Student: Which surface of the target, a Bacillus lysozyme inhibitor of the LprI family, does this antibody Fv cover?

Target: MSSLEKQEKHSENTVTTVDIRAEINNNYQLWDNKLNEIYRVLKNNMPANAFETLKSKQIAWIKAKESRVQAIINDPNNGTMALIEADEASYTMTKERCYELVNSYMN

Starting design: VH: QVQLQESGPGLVKPSETLSLTCAVSGHSISRGGYWGWIRQPPGRGLEWIGSISYFGRKFTNPSLKSRATISVDTSKNQFSLKLNSVTAADTAVYYCARIGGDDFGITYWGQGTLVTVSS VL: DIQLTQSPSFLSASVGDRVTIICRASQGISSALAWYQQKPGKAPKLLIYAASSLQSGVPSRFSGSGSGTEFTLTISSLQPEDFATYYCQQNYTYRYTFGQGTKVEIK

Here is the predicted structure of the unmutated complex.
Amino acid sequence: MSSLEKQEKHSENTVTTVDIRAEINNNYQLWDNKLNEIYRVLKNNMPANAFETLKSKQIAWIKAKESRVQAIINDPNNGTMALIEADEASYTMTKERCYELVNSYMN
Amino acid sequence: QVQLQESGPGLVKPSETLSLTCAVSGHSISRGGYWGWIRQPPGRGLEWIGSISYFGRKFTNPSLKSRATISVDTSKNQFSLKLNSVTAADTAVYYCARIGGDDFGITYWGQGTLVTVSS
Amino acid sequence: DIQLTQSPSFLSASVGDRVTIICRASQGISSALAWYQQKPGKAPKLLIYAASSLQSGVPSRFSGSGSGTEFTLTISSLQPEDFATYYCQQNYTYRYTFGQGTKVEIK
């Protein structure tokens, strides 16, 4: 996990909507790829019944993320900032989920 | 309808830290938005200090970046400003505000609080 | 940083006059410009956003125009309550900057 945090980009010169969204999306892709890798490792190494419990939790987590993102986009008071905040929510929730799974199942 | 209220000491000694809090009502900070601080020295123009979002994205005026820290406390629905090593030049009315994006403006401002830096 | 320069810095006018204030940006900011009115002892009040969009509750005698590097605030017929200081502000970048202000006084 700490090596992925070092790969993240957080430039102080990223100050327009377009550039901010590109930076967040790049960081999001790093963690989305890691989440998929973690899930694959757990599927291959957990007892089948324990994995079915994890699968159900992961489906619920995806729905919660999608609902949060949609609520941000649908808030009329945010304007174009809603797009940035939705990207931040996707990124932050995905990164946190990686840590949750590792701490719970991989030590 | 968003409402913002500044609080904090009105007098700060030189070299000390200016510390202000903005209480937000009518909107949860955890539901989104950028929250910021703007100041105005008496008889002078407006200066943006910095902004923060719930997810921790920060923008700070480069001229103040070494001294200014903005933070958010979602459990209290508040955000804060700390400005270190103040001088008389930091005497100003301080406003908290909900910051607008490139398709909008700053609609919601606090009433402003004067902070005087004096021995 | 994007510098905004207003002209004039000071303007003396009579009730009923057409008033024009110019804001020039040091680089292109598309239409990401707002105008504010401020009276002594009060917080600034948003008049115009996105260069030309009138904020709700603002009288129609206020209008904005421009894009790129030059922007104009117009008051078509100055009223007694319009004597105030006016500021432009760019939000093309998230390092917001203000013009120096234009004080409009009665003459």

Tutor: It covers a loop and helix near the N-terminus, plus a later loop and its flanking helices, mixing hydrophobic and charged side chains. All structures and binding effects here are model predictions, not experimental findings. Binder residues carry HC or LC for heavy or light chain, numbered sequentially along each; the rest are the target's.

Student: Would HC R98H bind better or worse than the starting design?

Tutor: Far worse, by prediction. HC Arg98, in CDR-H3, hydrogen-bonds to Asn78, and with histidine no reliable binding arrangement emerges. The shorter side chain may not reach that loop.

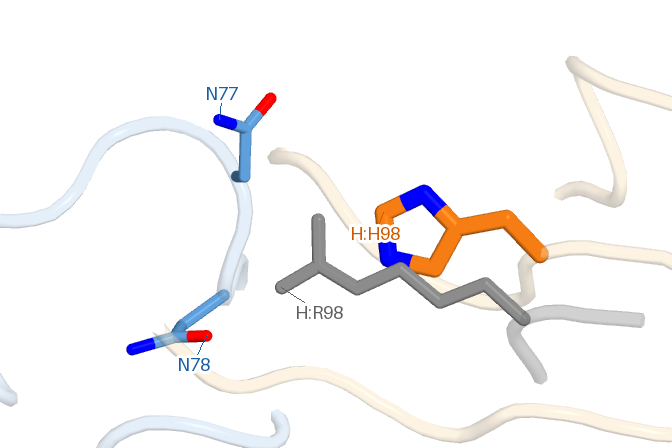
HC R98H near target Asn77 and Asn78, with the old side chain gray, the new one orange and target residues blue. Throughout, dashed lines are the polar contacts of just the one model drawn; only those that persist from model to model count as bonds in the text.

Student: With HC R31N and HC Y34F, is the complex more or less stable?

Tutor: More stable in the model, so this becomes the best design so far. In CDR-H1, HC Arg31 grazes Arg68, Ile72 and Asp75, while asparagine grazes only Arg68. HC Phe34 rests against Met81 and Glu85, as tyrosine does. Removing a positive charge near Arg68 or a hydroxyl near Met81 could help, but their effects cannot be separated.

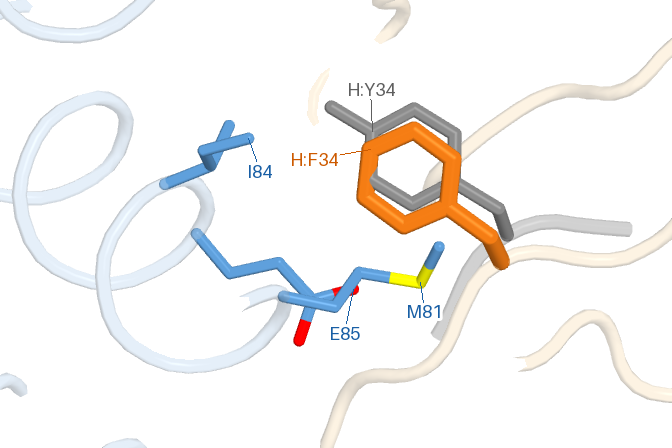
HC Y34F with target Met81, Ile84 and Glu85.

Student: Tighter or looser binding after HC I99V and LC Y94M?

Tutor: Looser, as predicted against the best design so far. Valine loses HC Ile99's contact with Met81. In CDR-L3, methionine keeps LC Tyr94's backbone bond to Val15 and its Met81 contact, but loses Ile20 and Ile84. HC Asp102's bond to Thr17 also goes. Thinner coverage of this hydrophobic patch is a likely cause.

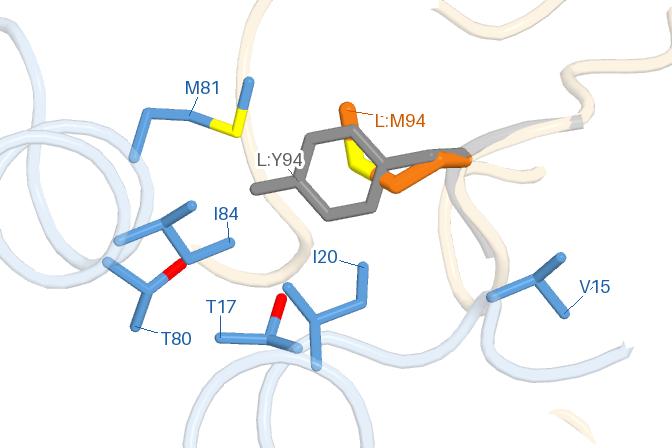
LC Y94M with target Val15, Thr17, Ile20, Thr80, Met81 and Ile84.

Student: How does HC G33F with HC G101P rank against the best design so far?

Tutor: Far weaker in predicted binding, with no credible placement on the target. HC Gly33's backbone hydrogen-bonds to Glu85, and HC Gly101 skims Thr80 and Met81. A bulky ring could crowd the first site, or proline could distort CDR-H3.

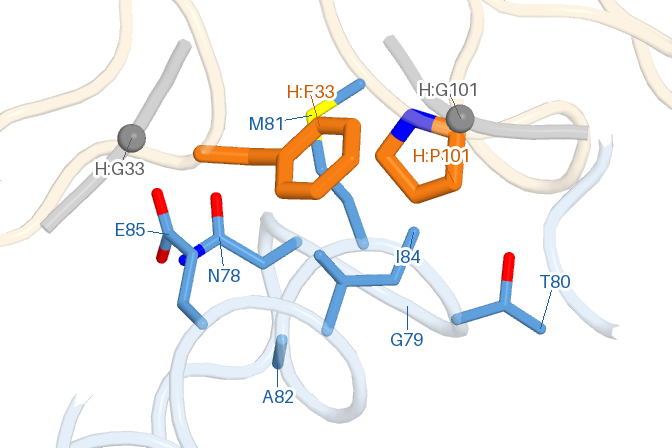
HC G33F and HC G101P laid onto the earlier design's pose, with target Asn78 through Ala82, Ile84 and Glu85.

Student: Would HC F55L with HC D102L bind better or worse?

Tutor: Far worse, the model suggests. HC Phe55, in CDR-H2, lies against Ile72, Glu85, Glu88 and Ala89, while HC Asp102 hydrogen-bonds to Thr17 and Thr80. The mutant's position is too uncertain to assign contacts. Leucine offers neither a flat ring nor a hydrogen-bonding side chain, and either loss could matter.

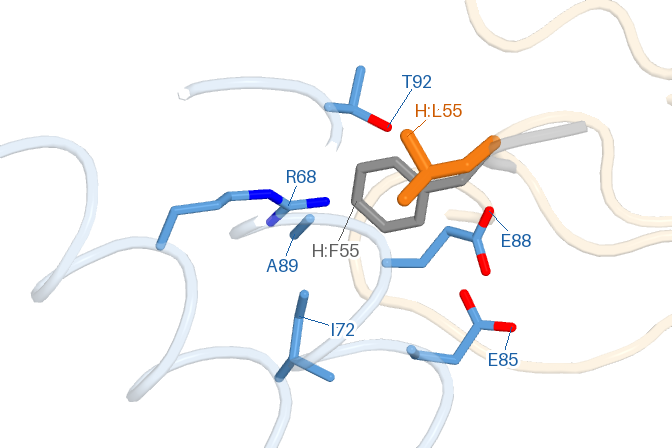
HC F55L with target Arg68, Ile72, Glu85, Glu88, Ala89 and Thr92.

Student: Does HC R57W make the complex more or less stable?

Tutor: Less stable, as computed. HC Arg57 lies along Ile20, Ile24 and Glu88 and forms salt bridges with Glu23 and Glu88. Tryptophan preserves the packing and hydrogen-bonds to Glu88, but the salt bridges vanish. This acidic spot apparently favors a positive charge.

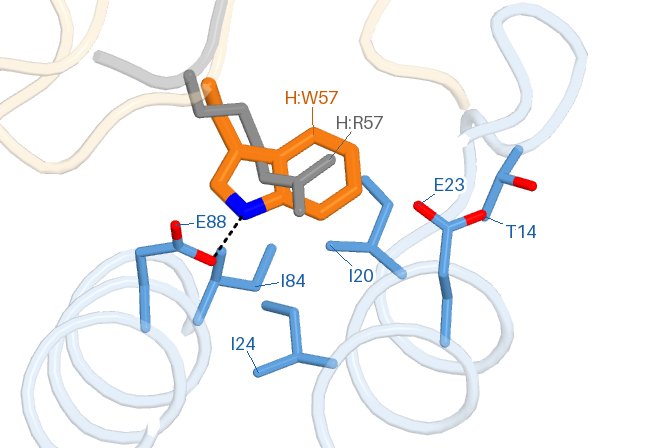
HC R57W with target Thr14, Ile20, Glu23, Ile24, Ile84 and Glu88.

Student: Tighter or looser after HC S30E?

Tutor: Neither, really, in the prediction, and serine stays. HC Ser30's backbone bond to Arg68 gives way to a glancing contact, and HC Phe55 loses touch with Glu85. Glutamate gains no salt bridge, and the lost contacts seem dispensable.

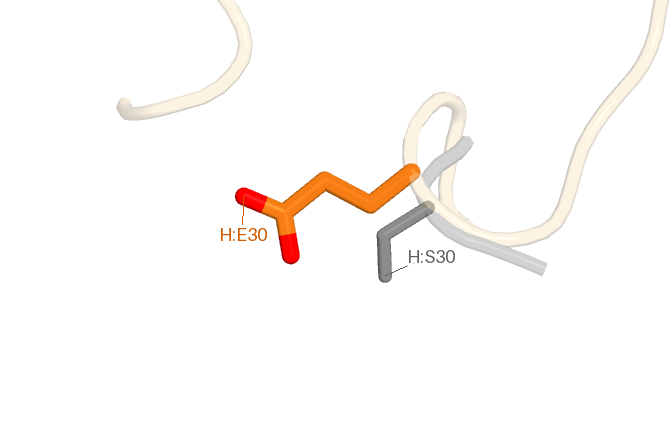
HC S30E, with no target residue close enough to be drawn.

Student: Which binds more strongly, LC T93S or the best design so far?

Tutor: They look equivalent in the model, so threonine remains. LC Thr93 sits against Val15, whereas serine only brushes Val15 and Thr16. Neighboring LC Tyr94 gains packing with Val15, Thr16 and Thr17, perhaps compensating for the missing methyl group.

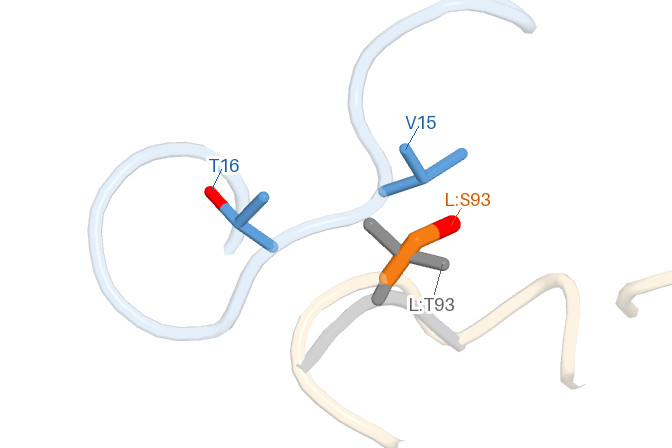
LC T93S with target Val15 and Thr16.

Student: Would HC D103H with LC Y92F bind better or worse?

Tutor: It is predicted to bind far worse. HC Asp103 nestles against Gly79 and Thr80, hydrogen-bonding to Thr80's backbone and side chain; histidine makes no lasting contact. LC Tyr92's packing with Thr16 fades to a light touch. Gains elsewhere, including HC Phe104 against Thr80, do not compensate. The lost aspartate bonds are a plausible cause, though that substitution is not isolated.

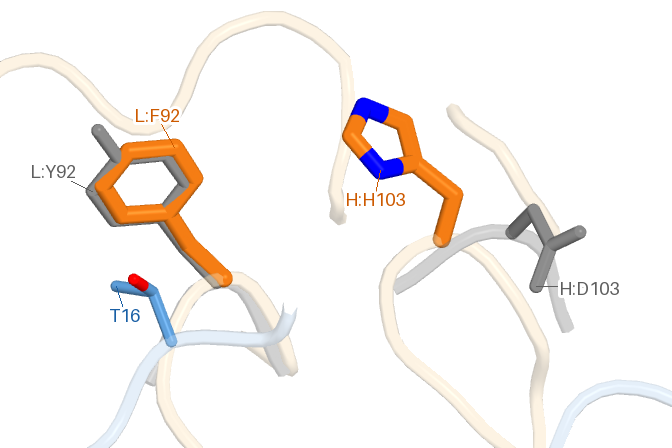
HC D103H and LC Y92F with target Thr16, the old binder laid onto the new pose.

Student: With HC G100A, is the complex more or less stable?

Tutor: More stable by prediction, making this the best design so far. Glycine and alanine both merely graze Met81, so the contacts do not explain the gain. Alanine restricts backbone motion and might steady CDR-H3.

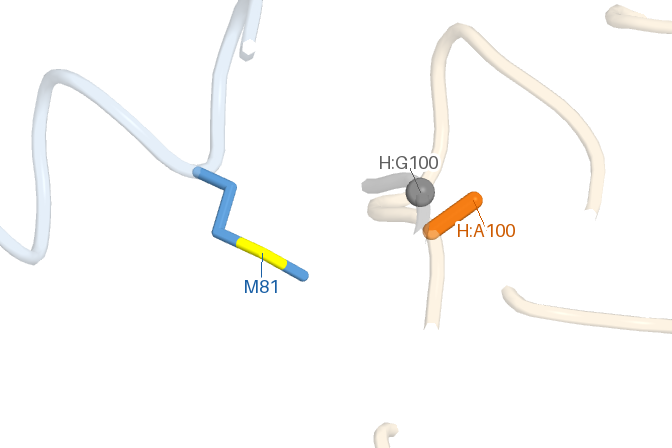
HC G100A with target Met81.

Student: Tighter or looser after HC F55Y and LC N91Q?

Tutor: Much looser, the model predicts. HC Phe55 contacts Glu88 and Ala89, but tyrosine keeps only Glu88. Neither residue at LC position 91 engages the target consistently. CDR-H3 gains hydrogen bonds to Asn77, Gly79 and Thr80, so contacts alone explain the drop poorly. The added hydroxyl may fit badly, or glutamine may disturb the binder's own loops.

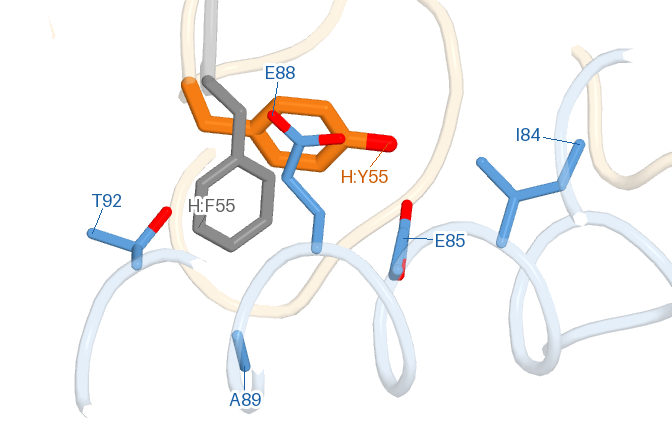
HC F55Y with target Ile84, Glu85, Glu88, Ala89 and Thr92.

Student: How does HC F59Y with HC F104R rank?

Tutor: This mutant appears stronger in the prediction and becomes the best design so far. HC Phe59 touches Val15 and Ile20; tyrosine touches Thr14 and Val15 and hydrogen-bonds to Thr14's backbone. HC Arg104 trades phenylalanine's packing with Asn78 and Gly79 for a bond to Pro76's backbone. Exposed loop backbone plausibly suits both polar groups, though neither earns the credit alone.

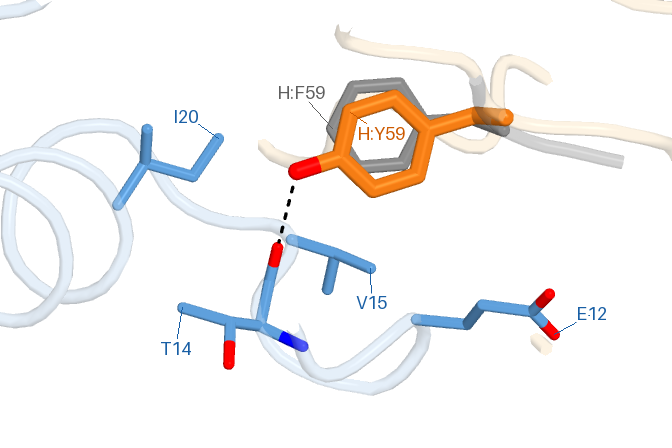
HC F59Y with target Glu12, Thr14, Val15 and Ile20.

Student: Would HC R57T bind better or worse?

Tutor: Far worse, as modelled. Threonine hydrogen-bonds to Glu88, as HC Ser53 now does, but arginine's salt bridges and its packing with Ile20 and Ile24 disappear. HC Tyr59 also loses packing with Thr14. Tryptophan's milder setback suggests that both reach and charge matter here.

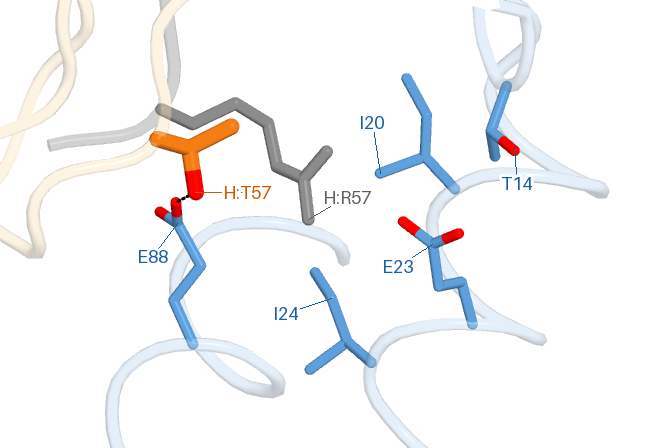
HC R57T with target Thr14, Ile20, Glu23, Ile24 and Glu88.

Student: Do HC F34H and HC Y59V make the complex more or less stable?

Tutor: Less stable, by prediction. Histidine keeps HC Phe34's Met81 contact and adds packing and a backbone bond with Glu85. Valine, however, loses HC Tyr59's hold on Thr14 and Val15, and HC Arg104's bond to Pro76 goes too. These losses may outweigh the gains, which include new bonds to Thr17 and Thr80.

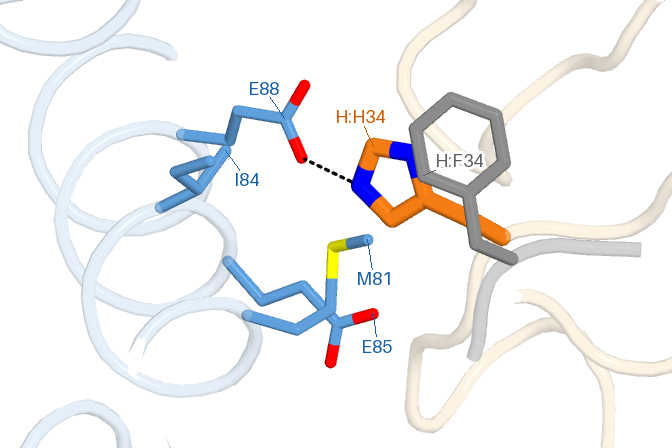
HC F34H with target Met81, Ile84, Glu85 and Glu88.

Student: Tighter or looser after HC G32D and HC R104T?

Tutor: Much looser in the model. HC Gly32 skims Glu85, while aspartate brushes Asn77 and Asn78 instead. Threonine loses HC Arg104's bond to Pro76, and HC Tyr59's packing with Thr14 lapses. Threonine may be too short, or the acid may be repelled by Glu85.

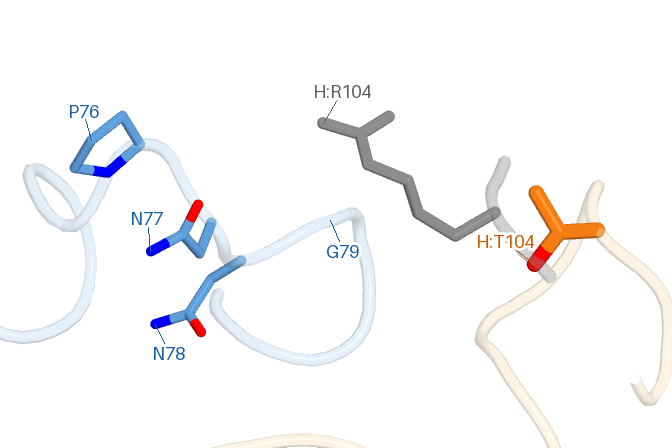
HC R104T with target Pro76, Asn77, Asn78 and Gly79.

Student: Which design is best overall?

Tutor: The one carrying HC R31N, Y34F, F59Y, G100A and F104R. It is predicted to bind far better than the start, with a confidently modelled interface.

Final design: VH: QVQLQESGPGLVKPSETLSLTCAVSGHSISNGGFWGWIRQPPGRGLEWIGSISYFGRKYTNPSLKSRATISVDTSKNQFSLKLNSVTAADTAVYYCARIAGDDRGITYWGQGTLVTVSS VL: DIQLTQSPSFLSASVGDRVTIICRASQGISSALAWYQQKPGKAPKLLIYAASSLQSGVPSRFSGSGSGTEFTLTISSLQPEDFATYYCQQNYTYRYTFGQGTKVEIK

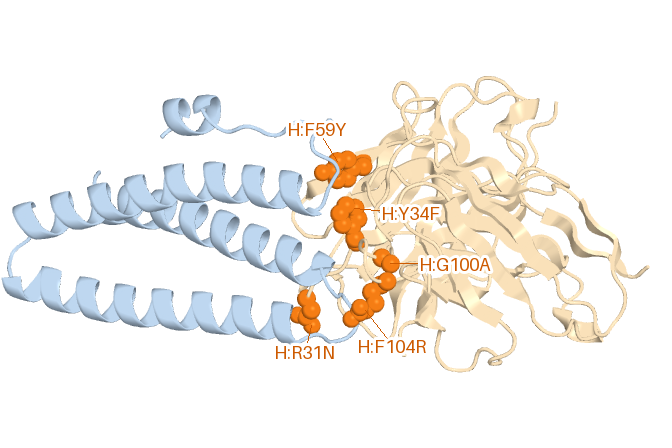
The whole final complex, with the target pale blue, the binder pale orange and side chains that differ from the start as orange spheres.

Student: What does this target want from a binder?

Tutor: The predictions favor a long, positive side chain at HC Arg57, spanning Ile20 and Ile24 and pairing with Glu23 and Glu88. They also favor HC Arg98 over histidine and HC Ala100 over glycine. These lessons rest on single substitutions.

Paired substitutions suggest, less firmly, hydrophobic cover from HC Phe34 and HC Ile99 at Met81, LC Tyr94 across Ile20, Met81 and Ile84, and HC Phe55 at Glu88 and Ala89. The loops seem to want hydrogen-bond partners: HC Asp102 and HC Asp103 around Thr80, and HC Tyr59 and HC Arg104 reaching the backbone of Thr14 and Pro76.

HC position 30 and LC position 93 tolerate the changes tried. The predictions argue against neutralizing HC Arg57 and, more tentatively, against shortening those loop-binding side chains, replacing the aspartates, or putting charge, bulk or proline at HC Gly32, HC Gly33 and HC Gly101, respectively.